# Fitting a helical minibinder to ribosomal protein bS6

The target is bS6, a protein of the small ribosomal subunit, from Verrucomicrobiota: MKRKYEGLIVLDTRGKEDTVDTIVSKIGRDMELEGARLEQIDHLGKRKFPYGSKKLTEGYFVNYIIEADTASLKMVEAKLRLSNEVHQQNFFRLEA

The starting minibinder has 79 residues: NPLTVEEIEERMENGGFGVDFEAVSKLSPDAEKYMKMIRERVMEVIEEYGPDNPKVKEKAEKIRKDTVKELLAKIKENQ

A model of the two together, with the target as the first chain:
């Protein structure tokens, strides 16, 4: 059974060859390859972490709305865990 | 049949579910505004605690539930 999810993703774009737009699109394609249907991408912008992170002083926030079944969501999460650009992923279910 | 405020509250309190924003959006035109508010509040937690803090996910889930409760309370006042 497919459900809608919101993925709030923190990207580390420092020193990468690709632009932010290219990275965001690549991640969206990775989600589709793992069986998710990509519905919406919202660029939320860069934010700094003055107090909390020793590894990342700033990150680029992007929000993905996807439709996926449980198996596909787990595959998406696993794929993004291997990404050099994805520092943190937060997926929230939008439907019951 | 669209879910009522009470049914949405019940599922949110009793289930392992996330928040059902589609059901909430059928009850209030403010749902999208509250989704944006949730995103901002979660980003503030990530900024404050850092993206590496293991408690961020737990805090983000609480913020989502509490913010939806704010919207549901507002809807109930207008019923």

The site spans the target's strands and adjoining loops. It mixes hydrophobic side chains, including L8, F61, F92 and L94, with charged ones such as E6, D42 and R47. The binder covers it with helices 2, 3 and 4 and two loops.

All structures and outcomes here come from computation, not from measurement. Each step changes the template, meaning the best design so far.

## Helix 3 and its flanking contacts

The first step combines F21Y, E47M and V56G. Binder F21 rests against target L94 and shares a backbone hydrogen bond with it. Binder E47 touches target F49 and forms a salt bridge with target R47, while V56 grazes target Q88.

Predicted binding is reduced, and no reliable pose emerges. Losing the salt bridge or putting a flexible glycine in helix 4 could each contribute.

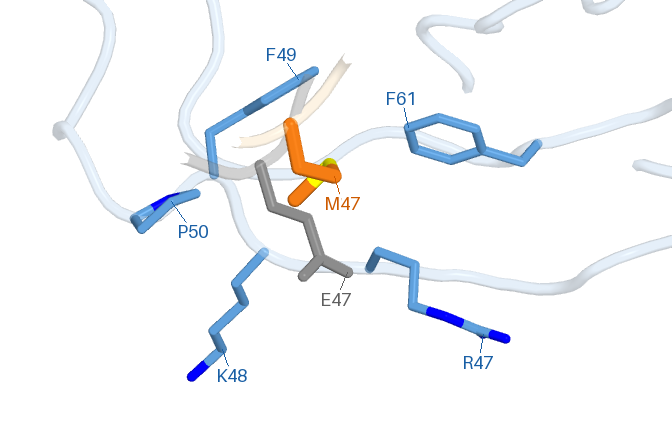
E47M beside target R47, F49 and F61, with the old side chain gray, the new one orange and target residues blue. Throughout, dashed lines are the polar contacts of just the one model drawn; the text follows the consensus of the predictions, so the two can differ.

Next come E22K and R64Q. Binder E22 lies near the similarly charged target E95, and R64 pairs with target E6 while leaning on target F92. The variant is predicted to bind worse, and its placement is uncertain. Any relief of repulsion may be outweighed by the loss of arginine's charge and reach.

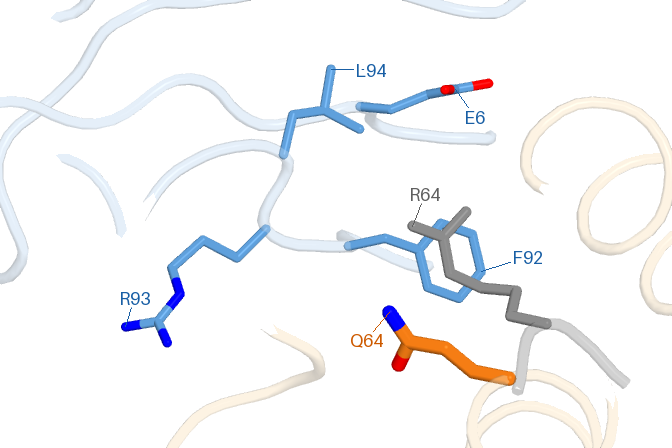
R64Q with target E6, F92, R93 and L94.

V42Y, M43F and E47L all fall on helix 3. Binder V42 meets target L8, M43 lies across target L44, R47 and F61, and E47 pairs with target R47. Predicted binding is greatly reduced, with no dependable pose. The added rings may crowd the sheet, and leucine cannot replace the salt bridge.

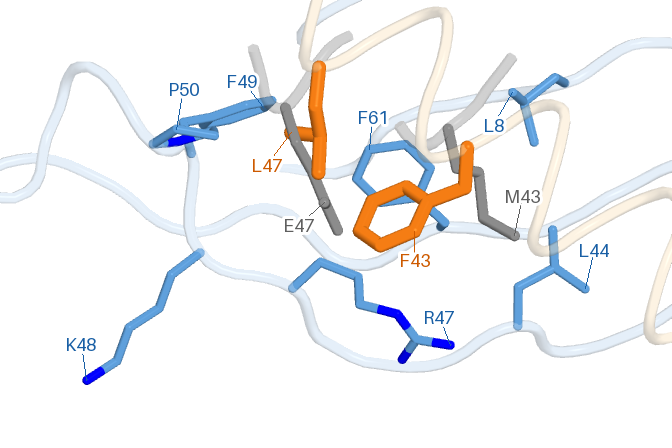
E47L and M43F facing target L44, R47, F49 and F61.

V19L and D20L, in the loop before helix 2, accompany R64Q. Binder V19 hydrogen-bonds to target R93 through their backbones, D20 touches target E95 and bonds to the backbone of target A96, and R64 contacts target E6 and F92. This design is predicted to bind worse and cannot be placed with confidence. Removing polar interactions at positions 20 and 64 is a plausible cause.

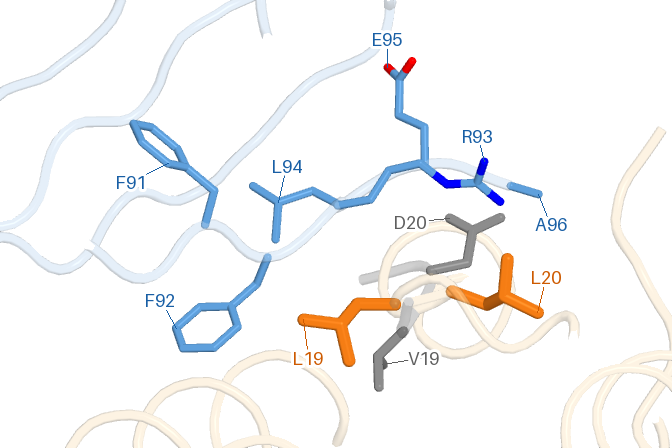
V19L and D20L alongside target residues F91 to A96.

M43Q replaces the methionine lying on target L44, R47 and F61, and D52N neutralizes a loop aspartate that hydrogen-bonds to target S53 and H87. Predicted binding is sharply reduced, leaving the pose unresolved. Glutamine may suit the largely hydrophobic patch poorly, or the loop's bonds may depend on a carboxylate.

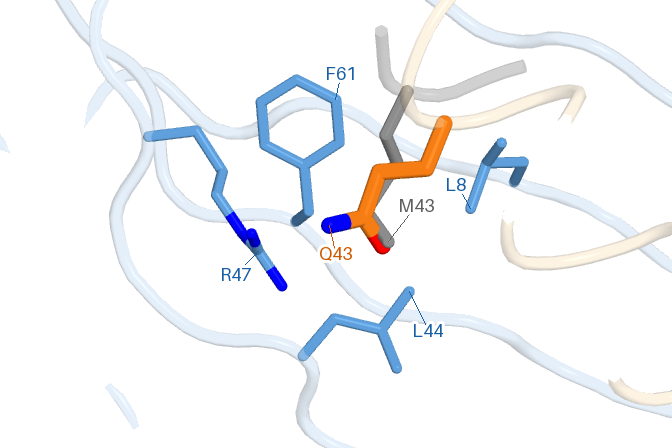
M43Q among target L8, L44, R47 and F61.

F17Q changes a loop residue resting on target R93, while E48D shortens a helix 3 residue that skims target Y51 and G52. Predicted binding is essentially unchanged, so the template stays. Binder Q17 now hydrogen-bonds to target R93, perhaps an even trade for the ring's packing, and D48 remains marginal.

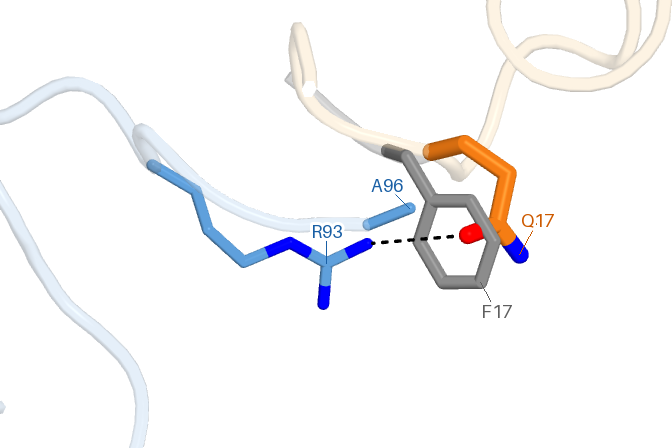
F17Q near target R93 and A96.

R39M, E40W and E61I follow. Binder R39 forms a salt bridge with target E6 and touches target N63. Binder E40 has no steady partner, and E61 only brushes target F92. The variant is predicted to bind worse, with no trustworthy pose. The missing charge pair may matter, though so may the new hydrophobic bulk.

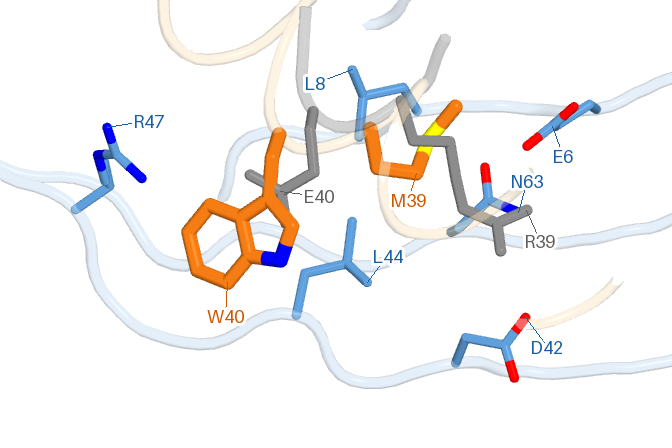
R39M and E40W with target E6, D42, R47 and N63.

G18D adds an acid where the loop grazes target R93, and M43A trims the side chain covering target L44, R47 and F61. Predicted binding is improved, and both changes enter the template.

Binder A43 still touches target R47 and F61 but no longer L44, and binder P51 loses target S53. The new D18 makes only glancing contact with target F92 and R93. A small residue may let helix 3 sit more comfortably, and the acid may attract the nearby arginine, but the effects cannot be separated.

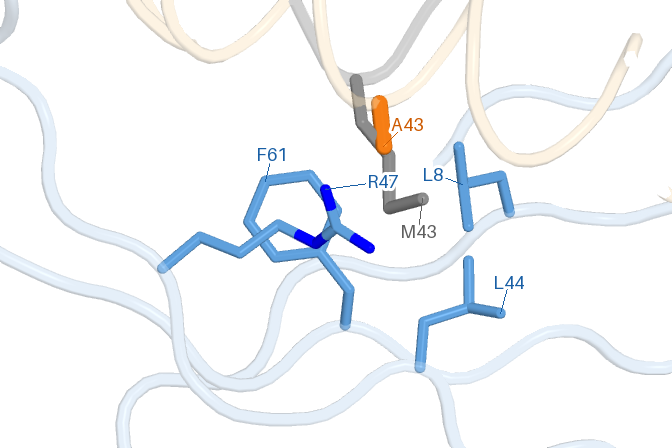
M43A opposite target L8, L44, R47 and F61.

## The rim and the target's acidic patch

F17G removes a ring that now touches target R93 and A96, while Y49L changes a helix 3 residue with no lasting target contact. The design is predicted to bind better and becomes the template.

Binder G17 has no steady partner, and L49 just reaches target Y51. Elsewhere, binder R64 gains a hydrogen bond to the backbone of target R93. The changed residues' own contacts do not explain the gain.

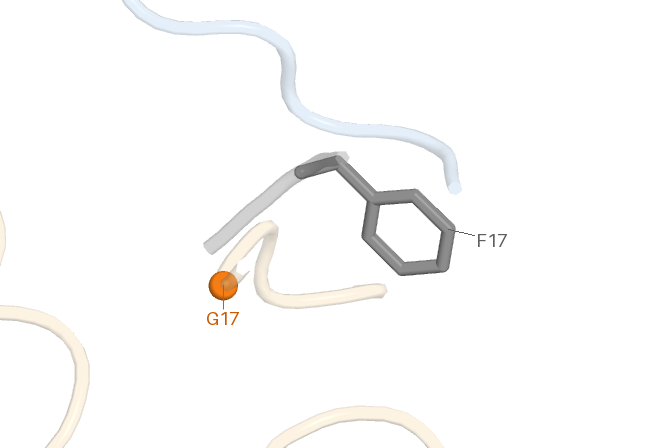
F17G, with the old binder laid onto the new pose and no target residue close enough to draw.

M35R, made alone, replaces a helix 3 methionine lying against target L94. Predicted binding is improved, and the change is carried forward.

Binder R35 keeps that contact and forms a salt bridge with target E6. Binder R39 gives up its own bridge to that acid and meets target D42. Binder A43 and K57 lose contact with target R47 and F92, respectively. Arginine probably fits because its hydrocarbon stem packs as methionine does while its charged tip reaches the acid.

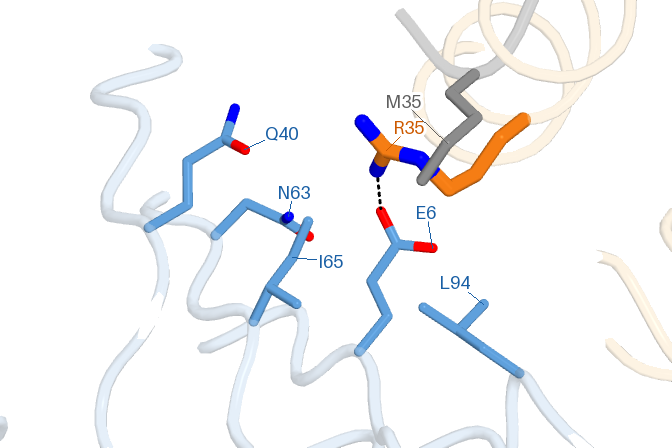
M35R with target E6, I65 and L94.

E22K is now paired with R39A. In this template, binder E22 pairs with target K4 and sits against target E95, while R39 bridges to target D42 and touches target L44 and N63. Predicted binding is about the same, and neither change is kept.

Binder K22 still touches target E95 and makes a backbone hydrogen bond with target L94. Binder A39 has only faint contacts, but R35 picks up target D42 and I65, which may compensate.

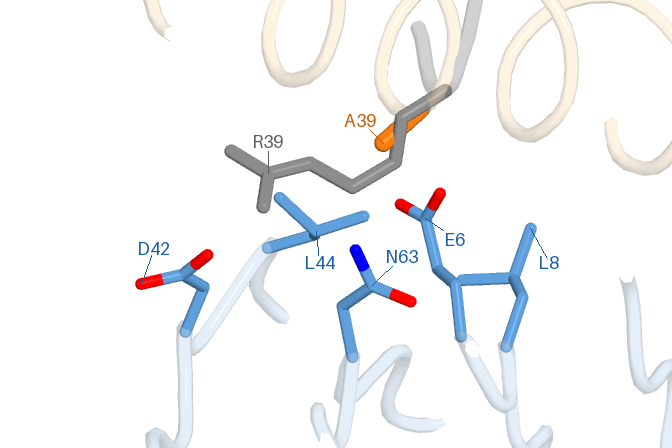
R39A near target E6, D42, L44 and N63.

## Across the face of the sheet

V19L, V42T and E47F come together. Binder V19 now only skims target R93 to E95, V42 sits on target L8, and E47 pairs with target R47. The design is predicted to bind much worse, and no clear pose is found. Threonine may bring a hydroxyl into a hydrophobic contact, while phenylalanine removes the arginine's polar partner.

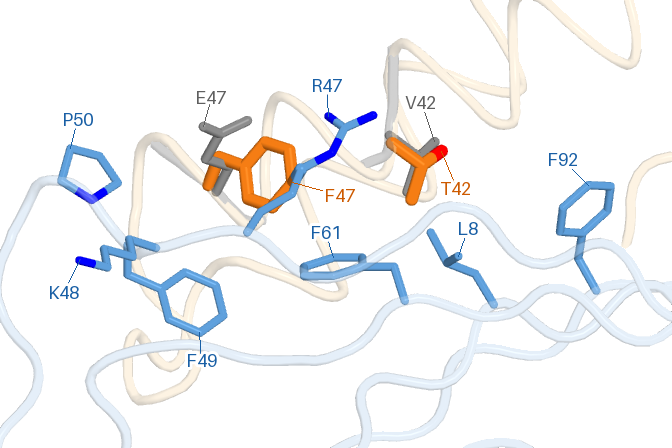
E47F and V42T facing target L8, R47, F49 and F61.

P51I replaces a loop proline that nestles against target F49, H87 and Q88, its backbone bonded to the last. A60Y enlarges a helix 4 residue resting on target F92. Predicted binding is greatly reduced, without a reliable pose to inspect. The loop may need proline's rigidity, or tyrosine may not fit against the target's ring.

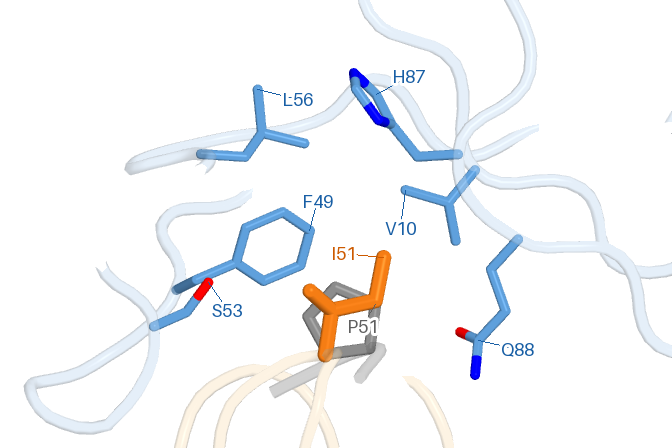
P51I among target F49, S53, H87 and Q88.

Another step joins R39K, I46F and R64P. Binder R39 pairs with target D42, I46 meets target F61, and R64 contacts target F92 and the backbone of target R93. The variant is predicted to bind far worse, and its position is uncertain. Proline could disrupt helix 4, though crowding by F46 is also possible.

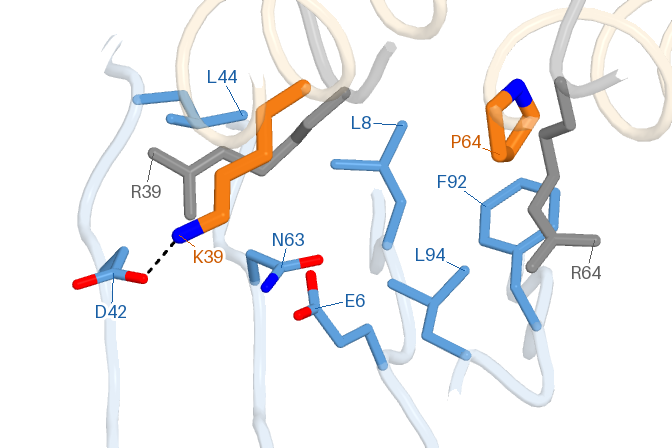
R39K and R64P with target E6, D42, N63 and F92.

E40A and E47P replace two glutamates that both now form salt bridges with target R47, and A60L enlarges the alanine on target F92. Predicted binding is strongly reduced.

Binder A40 has no steady contact, P47 lies against target R47, F49 and F61, and L60 reaches target N90 and F92. Binder R35 and A43 lose their packing with target E6 and F61, respectively. The new nonpolar contacts apparently cannot repay the lost charge pairs and possible distortion of helix 3.

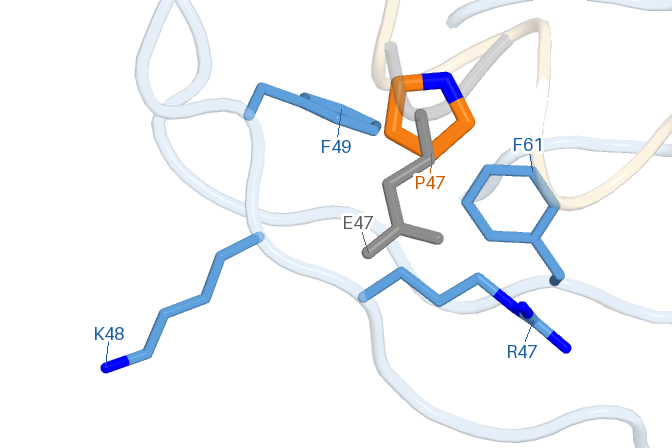
E47P beside target R47, K48, F49 and F61.

## Along helix 3 and toward the target's tail

R35L, A43M and E47R change the binder residues that contact target E6 and L94, target F61, and target R47, respectively. The result is predicted to bind much worse.

Binder L35 scarcely reaches its former partners, while M43 spreads over target L8, L44 and F61. The new arginine bonds to the backbone of target K48 but lies against target R47, which loses its salt bridge with binder E40. Lost charge pairs and adjacent positive charges probably outweigh the extra packing.

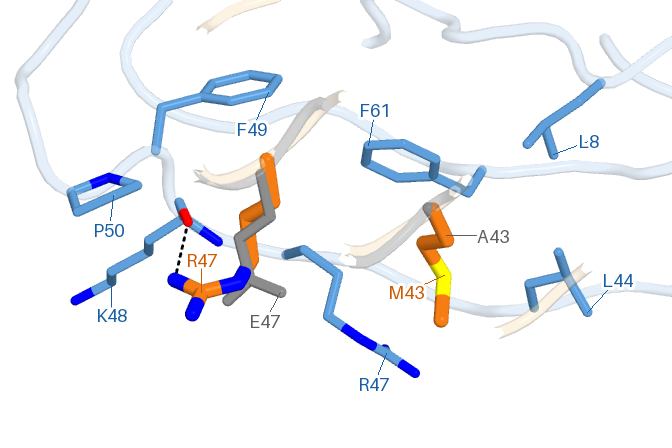
E47R and A43M with target L8, L44, R47, K48 and F61.

R39A returns with E47Q and V56I. Binder R39 and E47 form salt bridges with target D42 and R47, respectively, and V56 grazes target Q88 and N90. Predicted binding is improved, and all three changes join the template.

Binder Q47 hydrogen-bonds to target R47 and to the backbone of target K48, while A39 and I56 make only light contact. Binder R35 adds a salt bridge with target D42, and E32 bonds to target Q40, although it also nears target D42. Since R39A gave no net gain alongside E22K, glutamine's ability to both donate and accept hydrogen bonds is an attractive but unproven explanation.

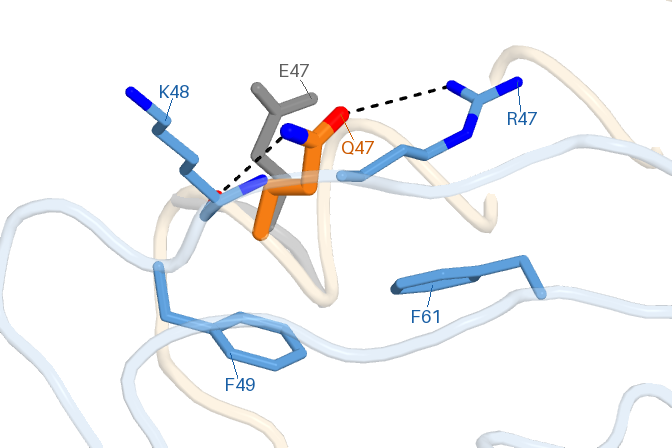
E47Q beside target R47, K48, F49 and F61.

F21M replaces the helix 2 ring against target L94, and V68M changes a helix 4 residue with no steady target contact. Predicted binding is effectively unchanged, and the template is retained. Binder M21 preserves both the packing and the backbone bond, suggesting that a ring is unnecessary here, while M68 stays unengaged.

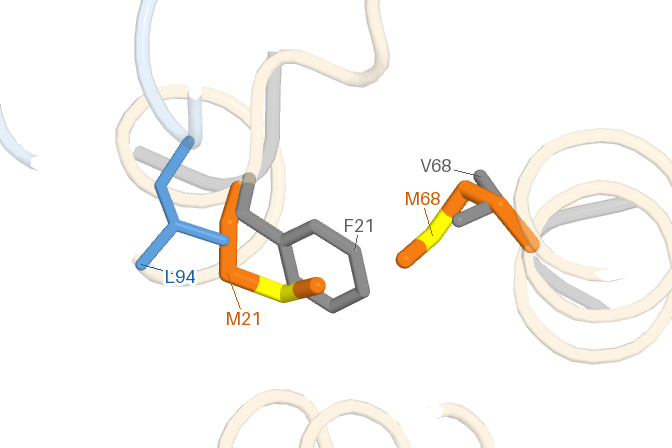
F21M and V68M, shown with target L94.

## What the bS6 surface asks of a binder

The best design carries F17G, G18D, M35R, R39A, M43A, E47Q, Y49L and V56I. It is predicted to bind far better than the start, with a confidently modelled interface: NPLTVEEIEERMENGGGDVDFEAVSKLSPDAEKYRKMIAERVAEVIQELGPDNPKIKEKAEKIRKDTVKELLAKIKENQ

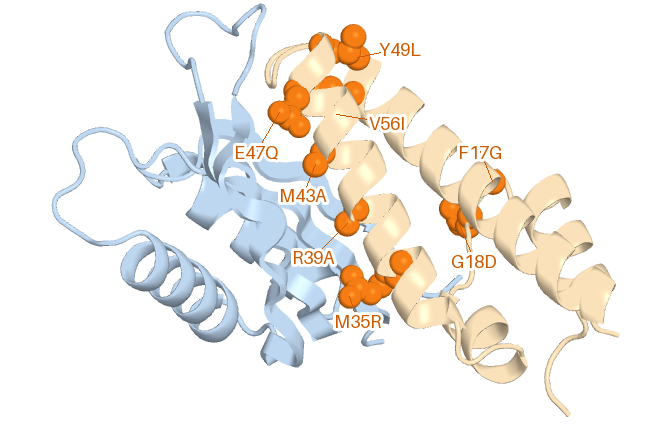
The whole final complex, with the target pale blue, the binder pale orange and side chains that differ from the start as orange spheres.

The predictions favor modestly sized nonpolar residues against the sheet: binder V42 on target L8, A43 and I46 on target F61, and A60 on target F92. Every step that enlarges one of these is predicted to bind worse, though always alongside other changes.

Around that core, they favor matched polar partners. Arginine at binder position 35 has the clearest support and ends up pairing with target E6 and D42, after which position 39 can be alanine. Target R47 is met by binder E40 and by glutamine or glutamate at position 47. In the final model, binder D18 also forms a salt bridge with target R93.

At the edges, the favored designs keep binder P51 and D52 beside target H87, R64 on target F92, and phenylalanine or methionine at position 21 against target L94.

On the evidence of combined changes, the predictions argue against bulky or polar replacements in the core, hydrophobic or positive residues at binder position 47, loss of binder R64, and new prolines in the contacting helices.